# A nanobody on the helices and strand of a SnoaL-like protein

The surface this nanobody covers includes two helices, the loops that follow them and an exposed strand. It belongs to a SnoaL-like domain-containing protein. Every structure and every change in binding here is computed, not measured.

Target: MTTDNKNIVQGALTALVATGDVDALASLLSDDFVHHRPDATSKTKAEWLAAVGAALVPLGGMQVEIQHVLADGDHVVMHSKRRLPGAGPEIAVVDIWRLDEGLIAEAWEIIEPVTQAAANLTWWESADH

Starting nanobody: EVQLVESGGGLVRAGGSLRLSCAASLRTSDIRITAMGWFRQDPGKEREFVAAIDDLDIIWSYPDSVKGRFTISKDNARNAVYLQMNNLKPEDTAVYYCAVTVRRSADGVHLNYWGQGTQVTVSS

Predicted complex (target, then binder):
């Protein structure tokens, strides 16, 4: 299960890379797939695939550096850094997927622009006046 | 339907460099290459993703073991993908496999093809 789940997620990555086409990605998602956002909003399978399809062309030439791929039970986590083309920002991304019977049933994605990272740390650090 | 010719492996001392090459020959006109990349595998272990580049020039890499040392590139005219490996370490010793994904126009099916593998050995 755990090894199979890592292979399924890496297959989804390969399918997206291989096609530039969301139809290959769609075949790896369950019919009731949900994509969750950190702001507690979510997208259905159709809504999420439309958003991915719209994003792929302007992201041509993006570099994705996979930092970690971890699996435990039905969940797979991929931690990556991505450099957007042109003057776009560098981002850190965590994707969490839950698999059910070989299909991706849920996803969570956390994105942090690297230029915002220092501001996010002020919560943990004493203010310097 | 796809033949892959890999080259560039071999024995090298730690700190050295190798350049892997993989050229794809398409036997029919109804398939189109959509991605090319490299995986590596030690005996008895799972195949590890190294890097890939697609037909939108999005580059994916696994950088903790290879960051700043390996660079993937392609030549669309030759249907070839390259992996430049610099500052090699003994941990990079593995069989390296070229992987190619094609899309068949008749039905939109994506098919993966693997090379035979080329041994890279990095001595201390």
């Amino acid at each position: 299960m755990t090894t199979d789940n890592k292979n399924i997620v890496q297959g989804a990555l390969t399918a997206l890379v291989a096609t530039g086409d969301v139809d290959a990605l769609a075949s790896l998602l369950s019919d009731d797939f949900v994509h969750h956002r950190p702001d507690a909003t979510s997208k259905t399978k159709a809504e999420w695939l439309a958003a991915v399809g719209a994003a792929l062309v302007p992201l041509g030439g993006m570099q994705v550096e996979i930092q970690h791929v971890l699996a435990d039970g039905d969940h797979v986590v991929m931690h990556s850094k991505r450099r957007l083309p042109g003057a776009g920002p560098e981002i850190a991304v965590v994707d969490i997927w839950r698999l059910d019977e070989g299909l991706i049933a849920e996803a969570w994605e956390i994105i942090e622009p690297v230029t915002q990272a220092a501001a996010n740390l002020t919560w943990w650090e004493s203010a310097d006046h | 339907e796809v033949q892959l010719v890999e080259s560039g492996g071999g024995l090298v001392r730690a700190g050295g460099s190798l350049r892997l090459s993989c050229a794809a020959s398409l036997r029919t006109s109804d398939i189109r290459i959509t991605a090319m990349g490299w995986f590596r595998q030690d005996p008895g272990k799972e195949r590890e993703f190294v890097a890939a580049i697609d037909d939108l020039d999005i580059i994916w890499s696994y950088p903790d073991s290879v960051k700043g040392r390996f660079t993937i590139s392609k030549d669309n005219a030759r249907n070839a993908v390259y992996l430049q490996m610099n500052n090699l370490k003994p941990e990079d010793t593995a069989v390296y496999y070229c992987a190619v994904t094609v899309r068949r126009s008749a039905d939109g099916v994506h098919l993966n093809y693997w090379g035979q593998g080329t041994q890279v050995t990095v001595s201390s």

Numbering runs sequentially along each chain, without an antibody scheme. Mutations always belong to the binder, and each design is built on and compared with the baseline, the best so far.

## The CDR2 loop and strand

Is the design with Asp57 to Leu and Trp60 to Gln a better binder than the baseline?

Result: No, it is predicted to be far poorer, with no reliable pose. Asp57 only grazes the target, but Trp60 covers target Val17, Val64 and Ile66, a hydrophobic patch that polar glutamine probably suits badly.

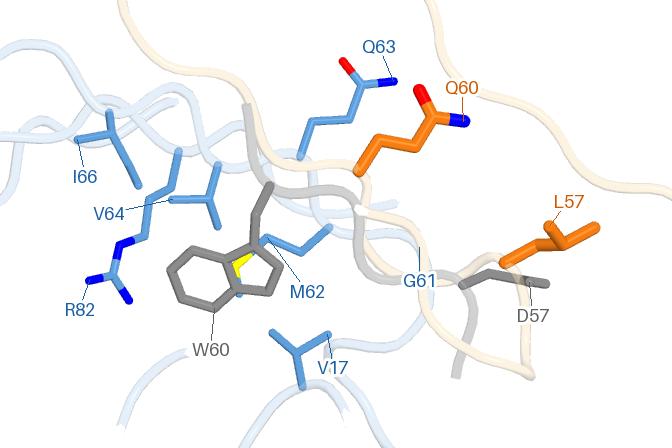
Trp60 to Gln and Asp57 to Leu, overlaid on the earlier pose near Val17, Val64 and Ile66, with old side chains gray, new ones orange and target residues blue. Dashes in these pictures mark polar contacts in a single prediction; a bond that most other predictions lack is treated as absent in the text.

Does binding survive Leu56 to Met and Ser61 to Ile intact?

Result: No, predicted binding weakens, and the pose is uncertain. In the baseline, binder Leu56 touches the target's own Leu56, while Ser61 pairs its backbone with target Val64 and Ile66. Either mutation could be responsible.

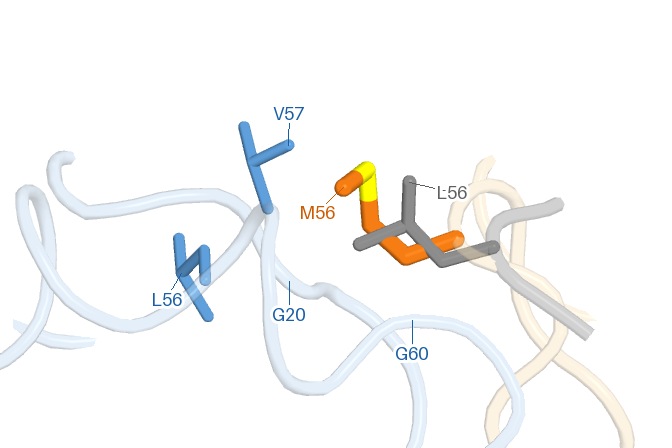
Leu56 to Met near target Leu56 and Val57.

Is it true that Asp55 to Tyr with Leu56 to Tyr binds more poorly?

Result: No, predicted binding is stronger, and this becomes the baseline. Tyr56 keeps a backbone hydrogen bond to target Gly61 and extends its packing from target Leu56 to Gly20 and Val57. That broader cover may help, since Tyr55, like the aspartate before it, makes only glancing contact.

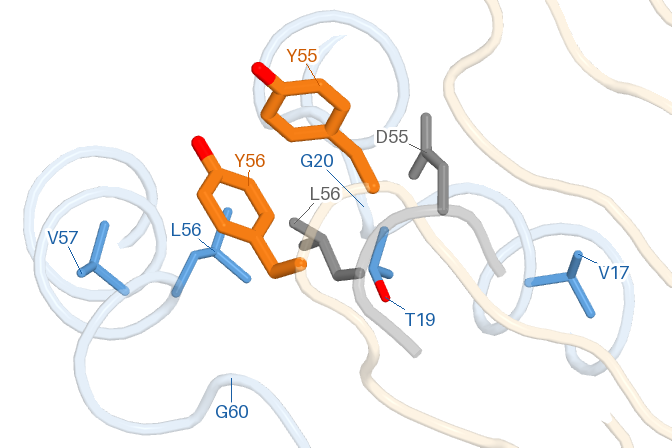
Leu56 to Tyr and Asp55 to Tyr near target Gly20, Leu56 and Val57.

## CDR2 and CDR3 at the helix ends

Would you expect Asp57 to Gly and His110 to Tyr to destabilise the complex?

Result: Yes, the modelled complex is less stable. Gly57 keeps its backbone bond to target Gly61. In CDR3, Tyr110 keeps histidine's contacts with target Asp21, Asp23 and Ala24 and adds a hydrogen bond, though binder Thr34 leaves Asp21. These contacts hardly explain the loss; glycine may loosen the loop.

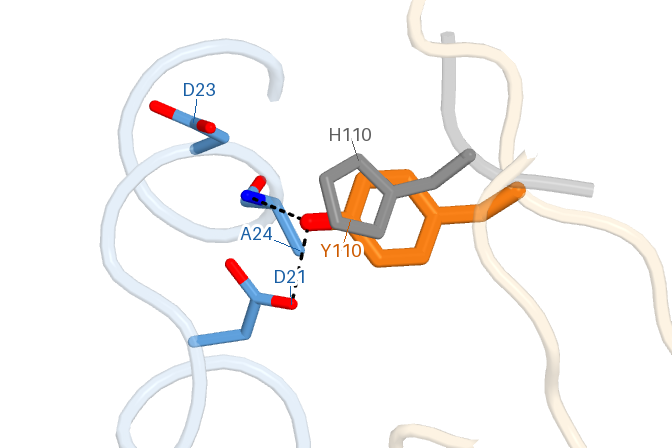
His110 to Tyr near target Asp21, Asp23 and Ala24.

What do Asp54 to Gly, Tyr56 to Asn and Thr101 to Val do to binding?

Result: They strengthen predicted binding, and all three carry forward. The pose shifts. Gly54 gives up aspartate's packing on target Gly20, and Val101 just brushes target Ala18. Asn56 trades ring packing for hydrogen bonds to the backbone of target Leu56 and Val57, plausibly capping that helix. Binder Tyr55 gains a backbone bond to target Val17, and binder Thr34 and Ala35 engage Ala18. No single mutation can take the credit.

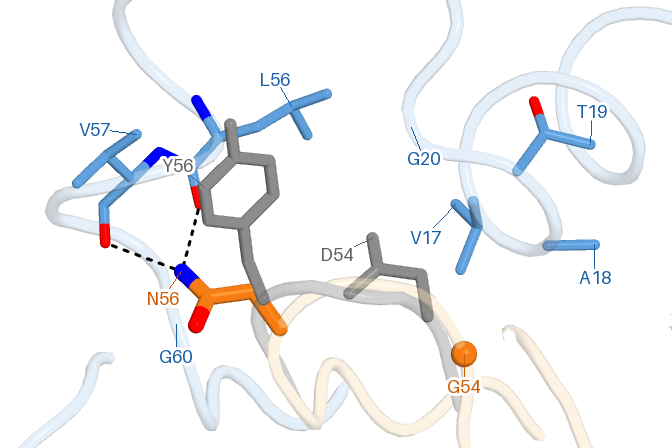
Tyr56 to Asn and Asp54 to Gly near target Ala18, Gly20, Leu56 and Val57.

Do Tyr55 to Trp and His110 to Ser give the target a stronger partner?

Result: No, a much weaker one is predicted. Trp55 keeps tyrosine's contacts and adds target Val57, but little Ser110 nearly loses target Thr19, and binder Ile58 comes off target Val17. Extra contact at one position evidently guarantees nothing.

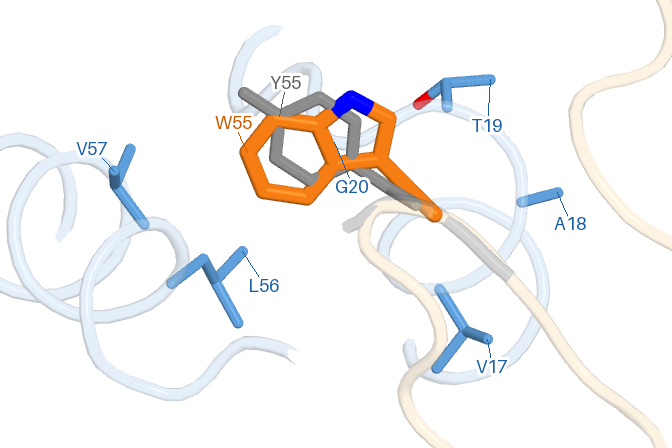
Tyr55 to Trp near target Thr19, Gly20 and Val57.

## CDR2 between the target's loops

Does the design with Asp57 to Ser and Ile58 to Ser outdo the baseline?

Result: No, it is predicted to bind far less well, and its placement is unclear. Asp57 has little contact to lose, whereas Ile58 rests against target Val17, Leu59 and Met62. Serine is probably too small and polar for those neighbours.

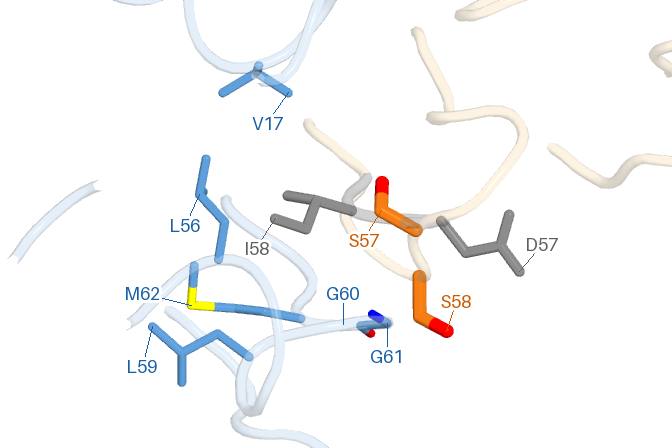
Ile58 to Ser and Asp57 to Ser, overlaid on the earlier pose near target Val17, Leu59 and Met62.

Does binding come through Gly54 to Leu, Ile58 to Phe and Ile59 to Gln unharmed?

Result: No, predicted binding falls sharply, without a dependable pose. Leucine adds bulk beside target Val17 and Ala18, and glutamine replaces an isoleucine whose backbone pairs with target Met62 and Val64. Phe58 remains hydrophobic, so shape may matter too, though the three effects cannot be separated.

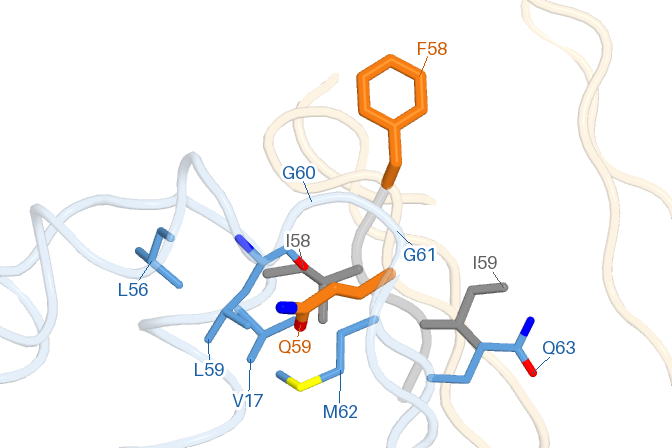
Ile58 to Phe and Ile59 to Gln, overlaid on the earlier pose near target Met62 and Gln63.

Suppose someone claims that Gly54 to Tyr with Tyr55 to Leu binds more poorly. Are they right?

Result: Yes, by a wide predicted margin, and no convincing pose emerges. The ring leaves position 55, where it lies against target Thr19, Gly20 and Leu56, and appears at 54, where there may be no room.

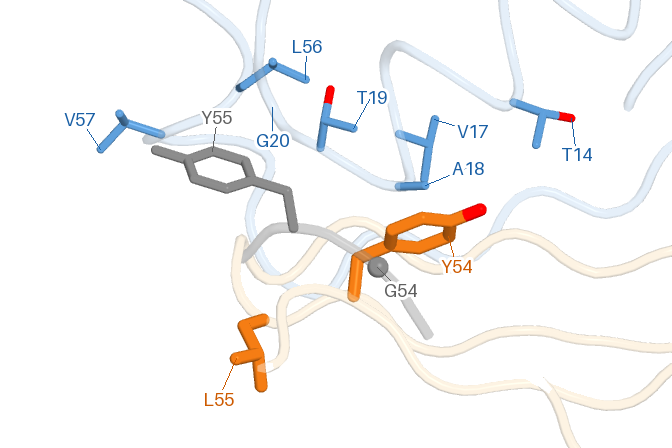
Tyr55 to Leu and Gly54 to Tyr, overlaid on the earlier pose near target Ala18, Thr19 and Gly20.

Should Tyr55 to Gly and Ser61 to Tyr destabilise the complex?

Result: Yes, the model finds it greatly destabilised. Tyr61 preserves the strand pairing, but Gly55 loses tyrosine's packing and its bond to target Val17. The pose moves, gaining some packing elsewhere while breaking the bonds from binder Thr34 to target Ala18 and binder Asn56 to target Val57. The ring may help seat the loop.

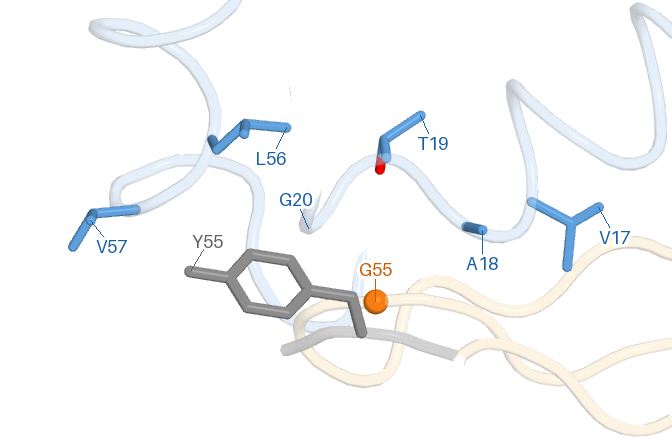
Tyr55 to Gly near target Val17, Thr19 and Gly20.

What happens to binding with Gly54 to Asn, Asp57 to Phe and Val101 to Phe?

Result: It is predicted to weaken greatly, and the pose is unresolved. All three original residues only skim the target, so lost contacts explain little. The larger replacements may crowd the interface.

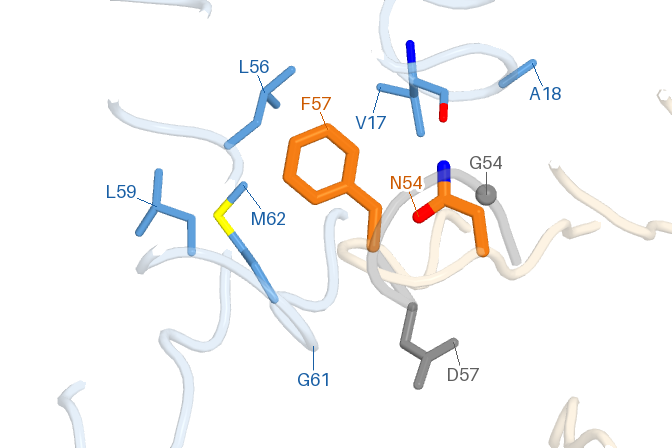
Asp57 to Phe and Gly54 to Asn, overlaid on the earlier pose near target Ala18, Gly61 and Met62.

Would Asn56 to Thr and Ile59 to Glu make a stronger partner?

Result: No, the prediction is far weaker, with no trustworthy pose. Threonine may be too short to reproduce asparagine's bonds to the target helix, while glutamate puts a charge where Ile59 leans on target Gln63.

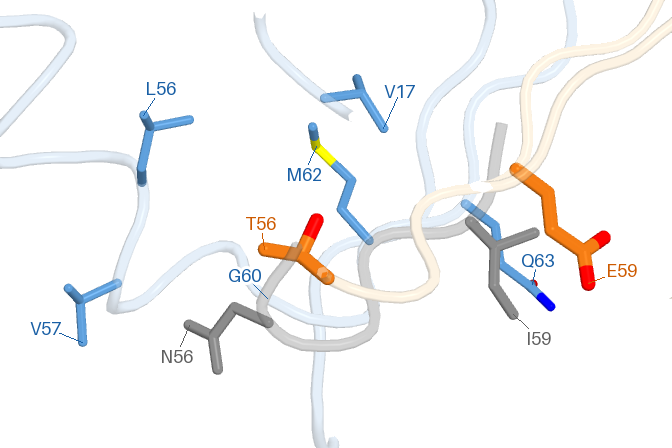
Asn56 to Thr and Ile59 to Glu near target Leu56, Val57 and Gln63.

Is the design with Ala35 to Val, Gly54 to Arg and Ile58 to Thr the better binder?

Result: No, it is computed to be much poorer and cannot be placed reliably. Ala35, in CDR1, and Gly54 both adjoin target Ala18, so enlarging them may obstruct the approach. Threonine also offers target Val17, Leu59 and Met62 less hydrophobic surface.

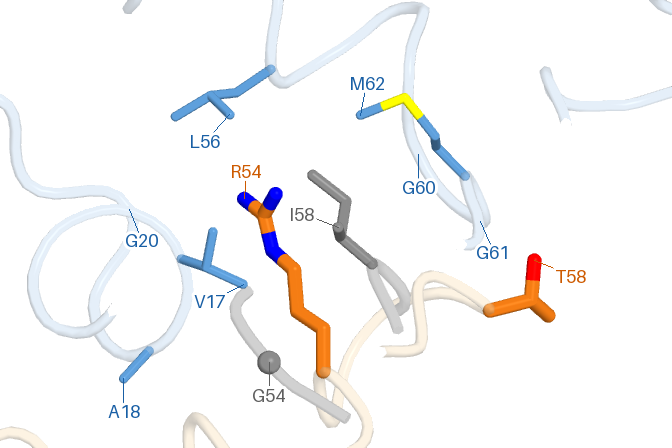
Ile58 to Thr and Gly54 to Arg, overlaid on the earlier pose near target Val17, Ala18 and Met62.

## The helix–strand groove and its borders

Does binding hold up under Trp60 to Leu and His110 to Tyr?

Result: Yes, predicted binding improves, and both join the baseline. Where Trp60 touches target Val17 and Val64, Leu60 also reaches Leu13, Thr14 and Ile66, suggesting that the smaller side chain fits the groove better. Tyr110 adds target Asp21 to histidine's contact with Thr19. It appeared in a weaker design earlier, with another companion and pose, so its own contribution is uncertain.

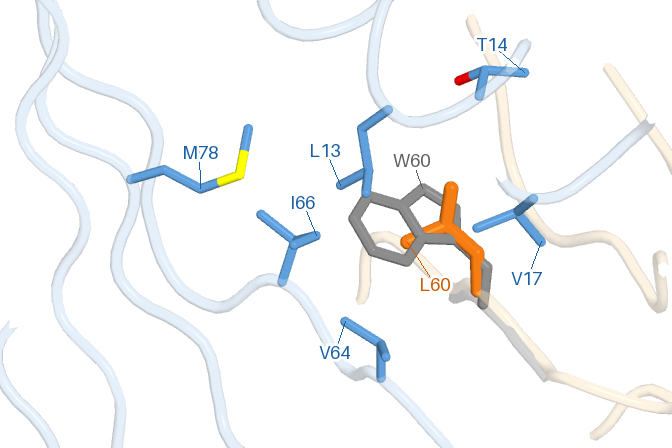
Trp60 to Leu near target Leu13, Thr14, Val17, Val64 and Ile66.

Is it fair to say that Gly54 to Ser, Tyr55 to Val and Tyr110 to Arg make a poorer binder?

Result: Yes, far poorer in the model, with the pose in doubt. Both rings that cover target Thr19 are gone. Arginine might seem a match for target Asp21, but any attraction fails to rescue this combination.

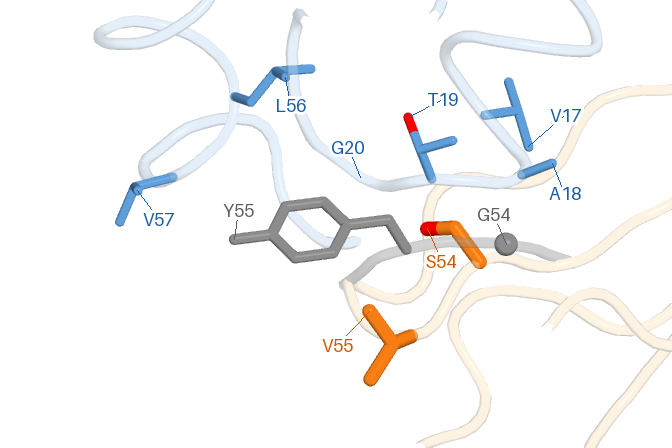
Tyr55 to Val and Gly54 to Ser near target Ala18, Thr19 and Gly20.

Do you expect Tyr55 to Glu and Ile59 to Leu to unsettle the complex?

Result: Yes, predicted stability drops steeply, and no firm pose is found. Glutamate replaces the ring against target Thr19, Gly20 and Leu56 with a charge. Leucine looks conservative, but favours strands less than isoleucine, which could matter where position 59 pairs with the target.

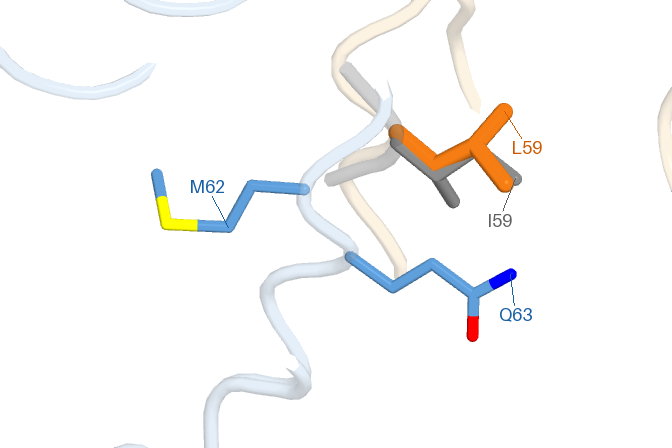
Ile59 to Leu near target Met62 and Gln63.

How do Gly54 to Lys and Leu60 to Ser affect binding?

Result: They weaken it greatly in the prediction, leaving no credible pose. Serine probably cannot fill the hydrophobic groove that leucine occupies, and lysine adds length and charge beside target Val17 and Ala18.

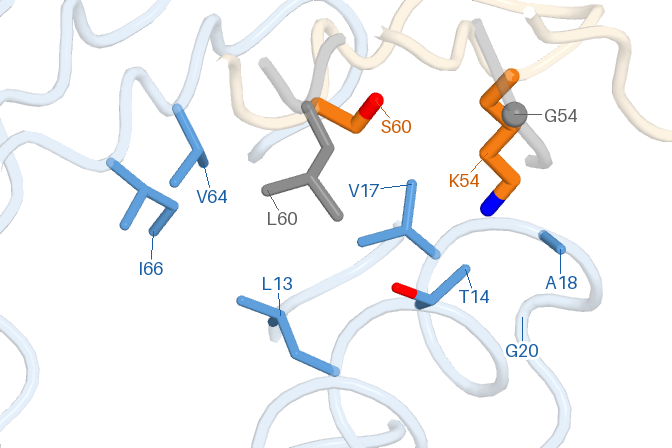
Leu60 to Ser and Gly54 to Lys, overlaid on the earlier pose near target Val17, Ala18 and Val64.

## The interface as a whole

The best design is the one that introduced Leu60 with Tyr110, on top of Gly54, Tyr55, Asn56 and Val101. It is predicted to bind far better than the starting nanobody, with a confidently modelled interface.

Its sequence: EVQLVESGGGLVRAGGSLRLSCAASLRTSDIRITAMGWFRQDPGKEREFVAAIGYNDIILSYPDSVKGRFTISKDNARNAVYLQMNNLKPEDTAVYYCAVVVRRSADGVYLNYWGQGTQVTVSS

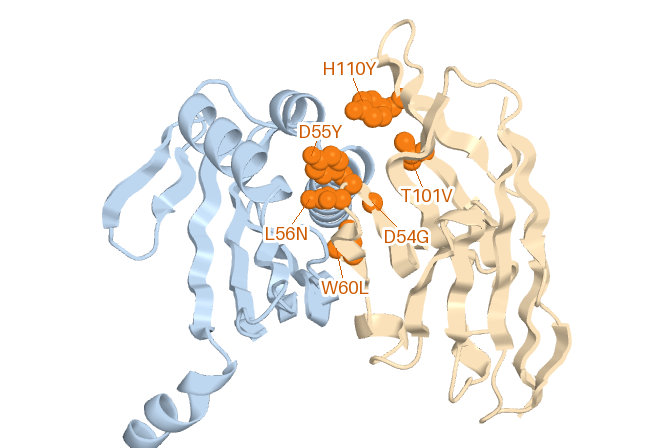
The whole final complex, target pale blue and binder pale orange, with side chains that differ from the start as orange spheres.

So what does this target want? Mutations always came in groups, so single-position preferences remain inferences. The predictions favour a CDR2 strand whose Ile59 and Ser61 pair through their backbones with target Met62, Val64 and Ile66. Beside it, they favour aliphatic side chains: Ile58 against target Val17, and Leu60 in the groove.

At the helix ends, they favour the ring of binder Tyr55 over target Thr19 and Gly20, the amide of binder Asn56 on exposed target backbone, and perhaps Tyr110 against target Thr19 and Asp21. Near target Ala18, they favour small binder residues, Ala35 and Gly54.

They argue against polar side chains at binder positions 58 and 60, against replacing Tyr55, and against any side chain at 54 once the pose has shifted. Even binder Asp57, with its scant contact, seems best kept, since every design replacing it is predicted to bind less well.